Reading an antibody interface with TnpV, one change at a time

The target is the TnpV protein from Mediterraneibacter, possibly a single domain of it, and the binder is an antibody Fv. All structures and outcomes here are computed predictions, plausible but unverified by measurement.

Target sequence: MKKEYKKYFDKHILTKSILLSGLVTCEEQINKYAYMEKKWKNRYESNDPVYYESYKACRLEWMGMREKIQAVLQKNQYLMSQIVQLVKGEEYRLPQKDVRAIVDLIDSGTYEYRE

Starting design: VH: QVQLVQSGAEVKKPGSSVKVSCKASGGTFSDSYVGWVRQAPGQGLEWVGSVDADSGTANYARKFQGRVTITADKSSNIAYMELTSLRFEDTAVYYCARAHKVPSPSLFGPSSLVMSVWGQGTTVTVSS VL: QSALTQPPSASGSPGQSVTISCTGTYNDIGKGKSVSWYQQHAGKVPKLMIFEVRIRPSGVPDRFSGSKSGNTASLTVSGLQAEDEADYYCSSYDSSKGITVFGGGTKLTVL

Binder residues are labelled heavy or light and numbered sequentially along each chain, not by an antibody numbering scheme.

The starting design sits on a mostly helical surface, chiefly through its third heavy-chain loop, CDR-H3. At the loop's base, heavy R98, H100, S116 and V117 gather around target D48. Farther along, heavy V102, P103 and P105 lie against the helix carrying target V50 to C58, while heavy L107 reaches target W62 and M65. The light chain flanks the same helix.

Each trial is compared with the working design, the best so far, and only improvements are carried forward.

Trial 1. What happens to binding in the light F51R variant?

Prediction: It likely stays put. This framework phenylalanine rests against target V50, E53 and S54, which arginine only grazes. Heavy L107 gains contact with target C58 while two contacts elsewhere disappear, so the contacts do not readily explain the tie.

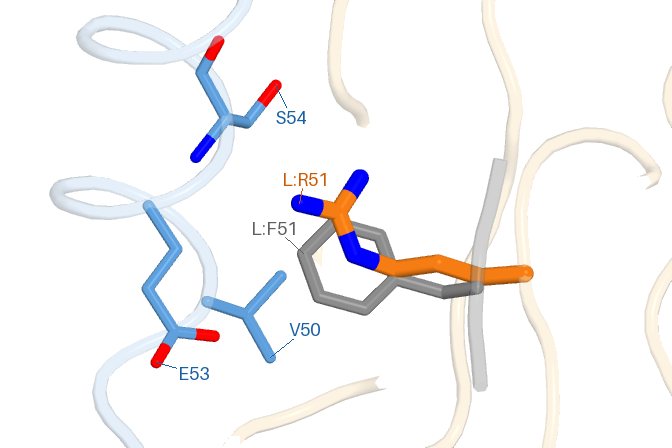
Light F51R beside target V50, E53 and S54, with the old side chain gray, the new one orange and target residues blue. These views use one predicted model apiece and draw its polar contacts as dashes; the description keeps to bonds found in a majority of the models.

Trial 2. Is heavy K101L an improvement over the working design?

Prediction: Yes, an improvement, and it is carried forward. Both lysine and leucine at this CDR-H3 position merely brush target Y51, so the benefit is probably indirect. In CDR-H1, heavy D31 gains a salt bridge to target R43 and contact with target W40, and heavy S30 gains a backbone hydrogen bond to target Y44. These may outweigh contacts lost at heavy Q1 and light S58.

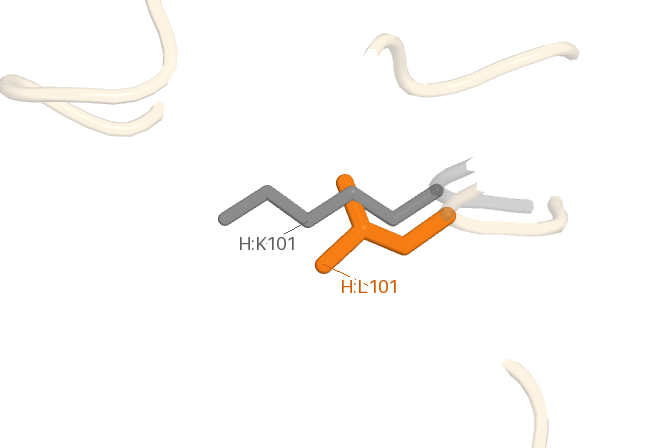
Heavy K101L, with no target residue close enough to draw.

Trial 3. Is heavy D31G likely to harm binding?

Prediction: Yes, likely harmful. Glycine keeps this CDR-H1 position's backbone hydrogen bond to target Y51, but has no side chain to meet target W40 or pair with target R43. Losing those interactions plausibly accounts for the decline.

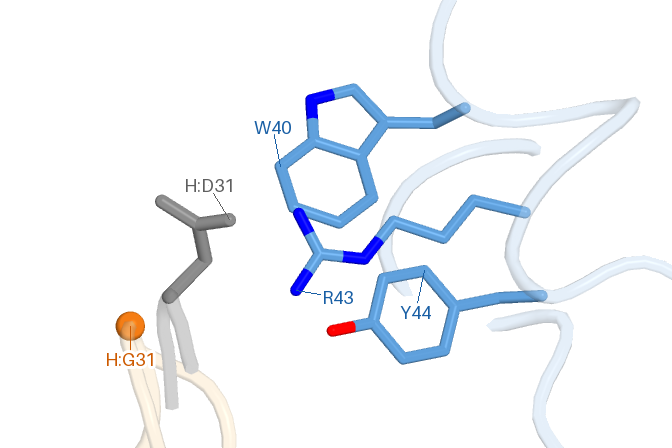
Heavy D31G beside target W40, R43 and Y44.

Trial 4. Does heavy H100F make a better binder?

Prediction: No, a worse one. Phenylalanine still lies against target D48, V50 and Y51, but loses the histidine's hydrogen bond to target D48 and its contact with target Y44. This CDR-H3 site appears to need a ring that can also donate a hydrogen bond.

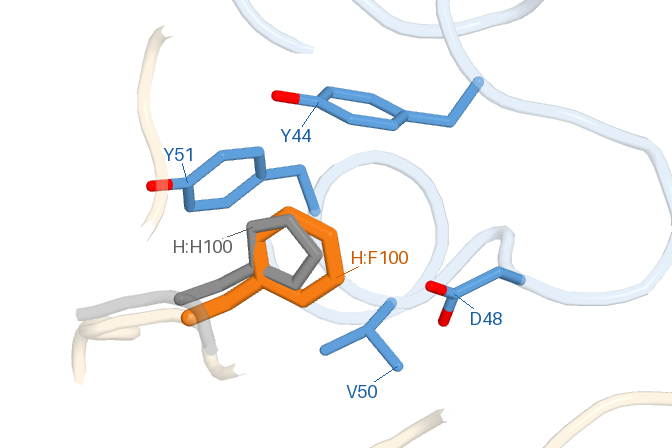
Heavy H100F among target Y44, D48, V50 and Y51.

Trial 5. What happens to binding with heavy V102K?

Prediction: It likely drops sharply. Valine in CDR-H3 nestles against target Y51 and S54. Lysine meets target C58 instead, the binder shifts, and heavy D31 loses its backbone hydrogen bond to target Y51. Despite new polar contacts elsewhere, a long, charged side chain seems ill suited to this compact site.

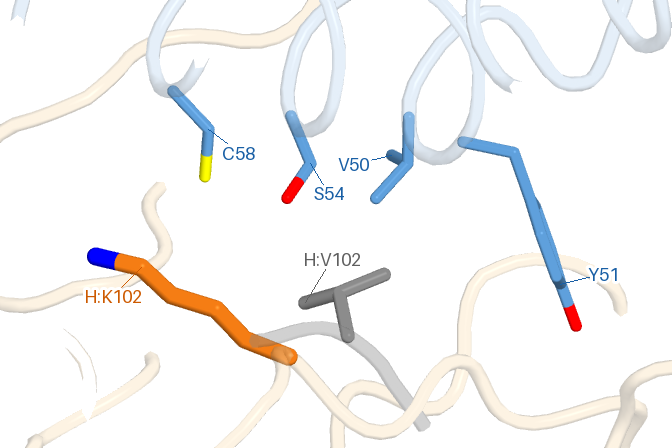
Heavy V102K beside target V50, Y51, S54 and C58.

Trial 6. Does light F51L improve on the working design?

Prediction: No, it is a step backward. The smaller leucine hardly reaches target V50 and S54 and leaves target E53 untouched. Arginine also loosened these contacts without penalty, though before heavy K101L, so lost packing is an incomplete explanation. Here heavy S30 and R98 also let go of target Y44.

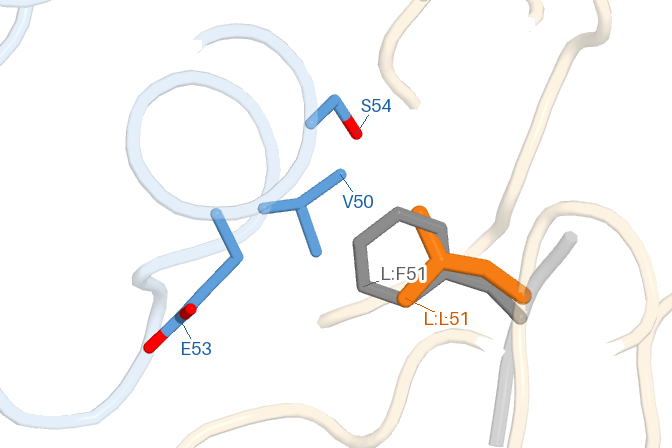
Light F51L beside target V50, E53 and S54.

Trial 7. Is heavy V114L likely to harm binding?

Prediction: Yes, likely harmful. Either side chain at this CDR-H3 position touches target V50. Light S58 gains a hydrogen bond to target E53, but heavy S30, R98 and H100 all lose contact with target Y44. The extra bulk may nudge the loop out of its fit.

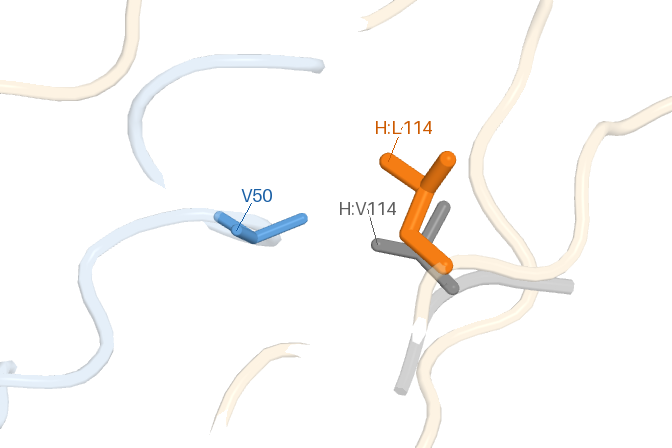
Heavy V114L beside target V50.

Trial 8. Does heavy D31F make a better binder?

Prediction: No, a worse one. Phenylalanine leans on target W40 and R43 and preserves the backbone hydrogen bond to target Y51, but cannot form the salt bridge. Since both glycine and a large ring fall short, the aspartate's negative charge is probably what matters.

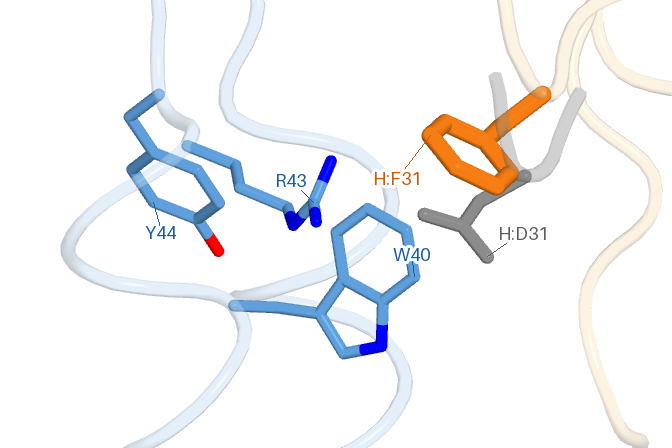
Heavy D31F beside target W40, R43 and Y44.

Trial 9. What happens to binding with heavy P103W?

Prediction: It likely goes down. This CDR-H3 proline fits against target Y55 and C58, with a backbone hydrogen bond to target S54. Tryptophan retains only the Y55 contact and extends to target K32 and Y33. That longer reach apparently cannot replace proline's close, rigid fit.

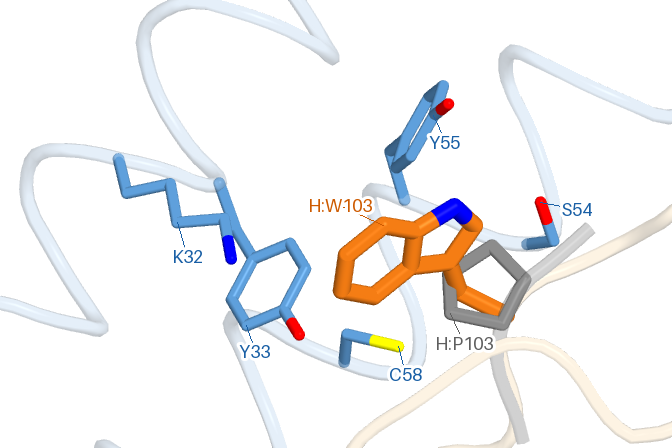
Heavy P103W among target K32, Y33, S54, Y55 and C58.

Trial 10. Is heavy P105L an improvement over the working design?

Prediction: Yes, an improvement, and it joins heavy K101L. Leucine covers target A57 and C58, as proline did, but may fill this nonpolar patch better or let the CDR-H3 backbone relax. Light R54 regains the salt bridge to target E61 seen in the starting design. Heavy S30, R98 and H100 lose contact with target Y44, which cautions against blaming earlier setbacks on that loss alone.

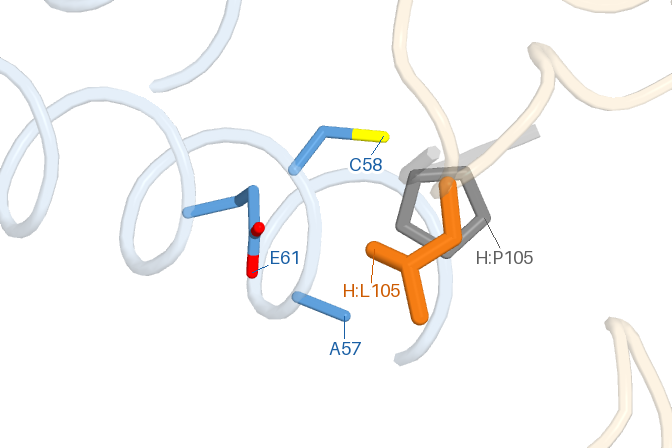
Heavy P105L beside target A57, C58 and E61.

Trial 11. Is heavy S106F likely to harm binding?

Prediction: No, likely neutral. Neither residue makes lasting contact with the target. Even within CDR-H3, added hydrophobic surface seems to offer nothing without a partner.

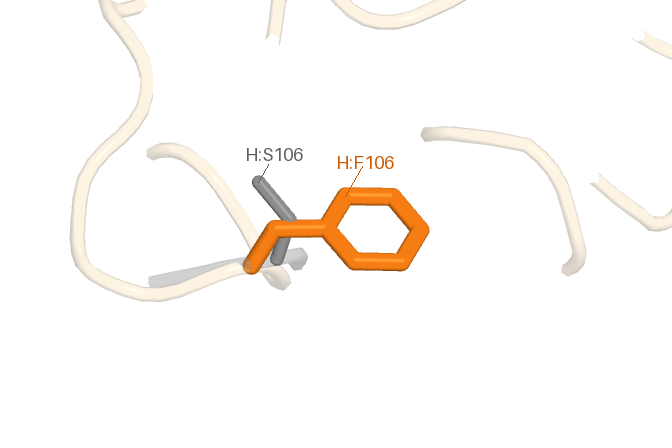
Heavy S106F, with no target residue close enough to draw.

Trial 12. Does heavy P110R make a better binder?

Prediction: No, it is about the same. Neither side chain steadily engages the target. Nearby in CDR-H3, heavy F108 takes over target W62 and M65 from heavy L107 and also touches target Q96, perhaps an even exchange.

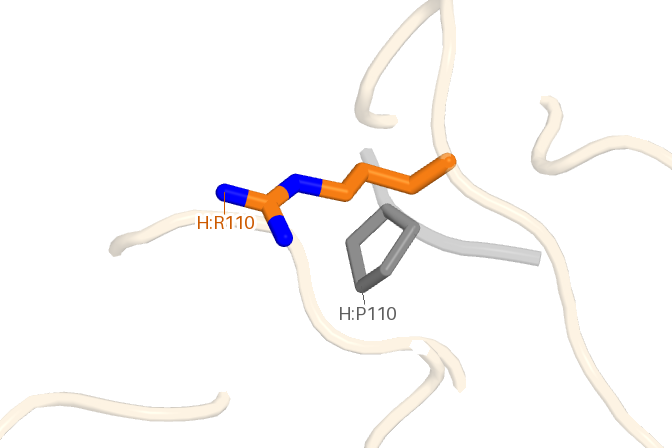
Heavy P110R, with no target residue close enough to draw.

Trial 13. What happens to binding with heavy L107F?

Prediction: It likely stays put. Phenylalanine keeps leucine's contacts with target W62 and M65 and adds target E61. This patch seems to accept either hydrophobic side chain, and the working design retains leucine.

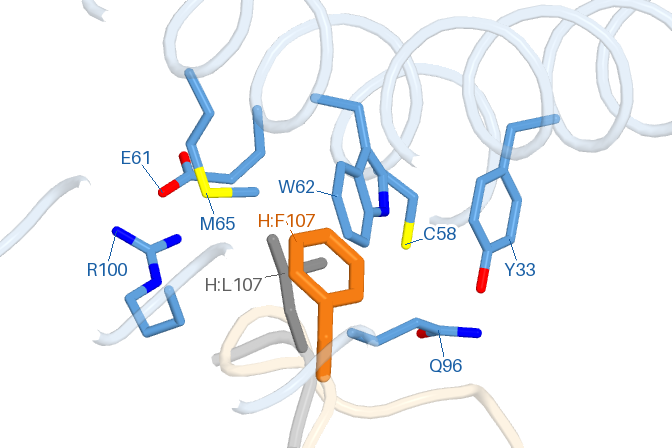
Heavy L107F with nearby target residues, including E61, W62 and M65.

Trial 14. Does heavy P103S improve on the working design?

Prediction: No, it is a large step backward. Proline now sits against target Y33, Y55 and C58, which the small, polar serine only skims. Heavy L107 also loses target M65. Together with the tryptophan result, this suggests that proline supplies both a matching shape and a useful backbone constraint.

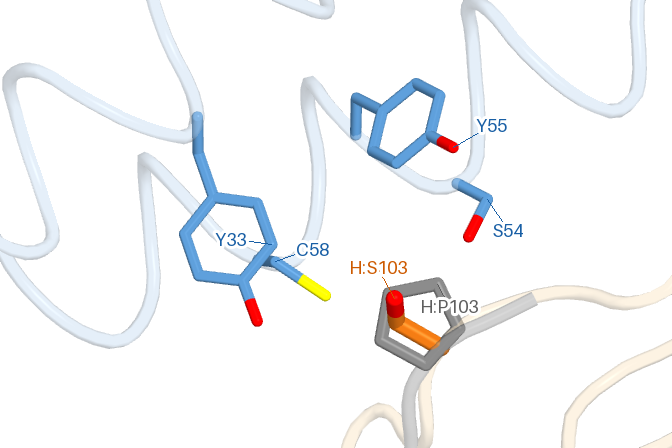
Heavy P103S among target Y33, S54, Y55 and C58.

Trial 15. Is heavy V117T likely to harm binding?

Prediction: Yes, likely very harmful. Replacing a methyl group with a hydroxyl at the base of CDR-H3 removes the contact with target D48. Target E45 loses its salt bridge to heavy R98 and its contact with heavy V2, and heavy P103 parts from target Y33. The nonpolar valine may help hold its neighbors in place.

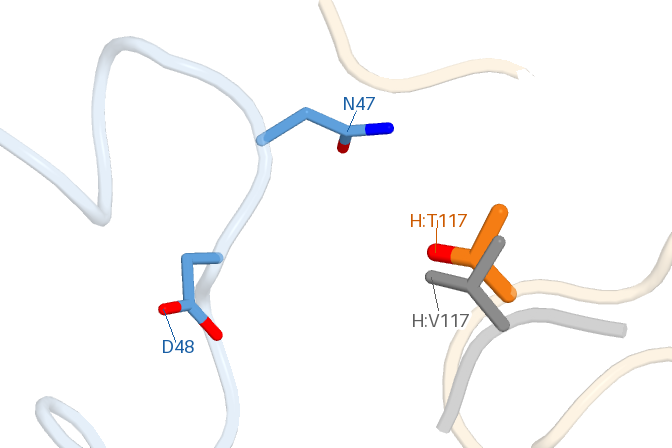
Heavy V117T beside target N47 and D48.

Trial 16. Does heavy S116D make a better binder?

Prediction: No, a far worse one. This CDR-H3 serine hydrogen-bonds to target D48 and touches target V50. Aspartate would put a negative charge beside another, so repulsion is a reasonable inference. The variant cannot be placed reliably on the target, leaving its contacts unknown.

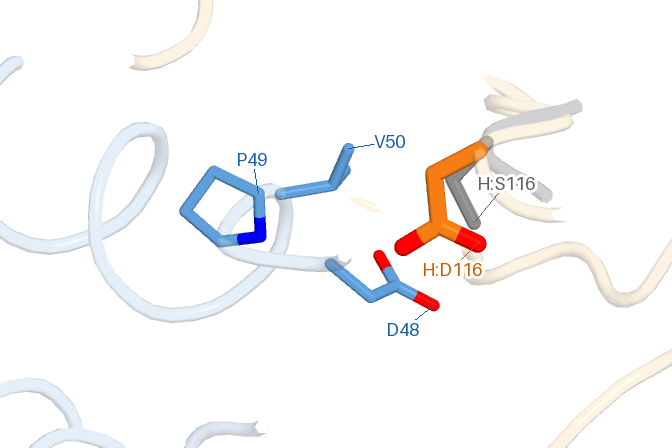
Heavy S116D laid onto the earlier design's pose, beside target D48, P49 and V50.

Trial 17. What happens to binding with light S34F?

Prediction: It likely goes down. Neither serine nor phenylalanine at this CDR-L1 position consistently touches the target, so the contacts do not explain the decline.

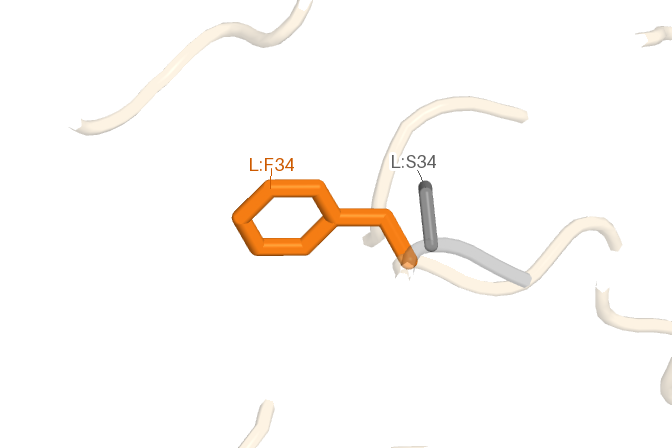
Light S34F, with no target residue close enough to draw.

The best design overall is heavy K101L + heavy P105L. It is predicted to be a far better binder than the starting design, with moderate confidence in its modelled interface.

Final design: VH: QVQLVQSGAEVKKPGSSVKVSCKASGGTFSDSYVGWVRQAPGQGLEWVGSVDADSGTANYARKFQGRVTITADKSSNIAYMELTSLRFEDTAVYYCARAHLVPSLSLFGPSSLVMSVWGQGTTVTVSS VL: QSALTQPPSASGSPGQSVTISCTGTYNDIGKGKSVSWYQQHAGKVPKLMIFEVRIRPSGVPDRFSGSKSGNTASLTVSGLQAEDEADYYCSSYDSSKGITVFGGGTKLTVL

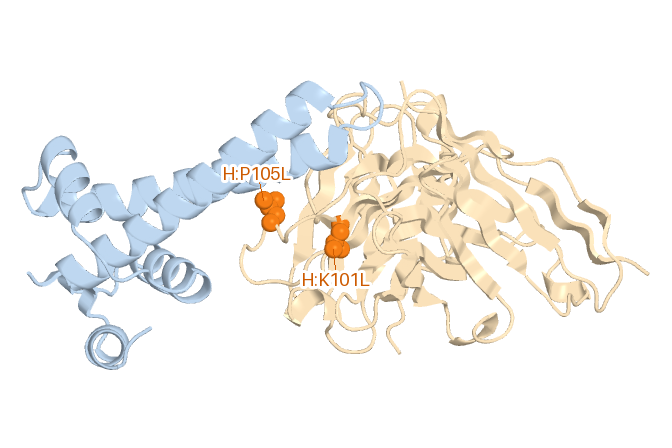
The final complex, with the target pale blue, the binder pale orange and the side chains of heavy L101 and L105 as orange spheres.

The predictions favor a binder that surrounds target D48 with a positive charge at heavy R98, hydrogen-bond donors at heavy H100 and S116, and a nonpolar valine at heavy V117. Along the target helix, they favor compact valines at heavy V102 and V114, proline at heavy P103, and leucine at heavy 105, with leucine or phenylalanine at heavy 107. Leucine at heavy 101 appears to help indirectly. At the edges, opposite charges pair heavy D31 with target R43 and light R54 with target E61.

The predictions argue most strongly against aspartate at heavy 116 and against charged or polar replacements at heavy 102, 103 and 117. They also discourage removing the charge at heavy 31, shrinking light F51 to leucine, and adding bulk at heavy 103, heavy 114 or light 34.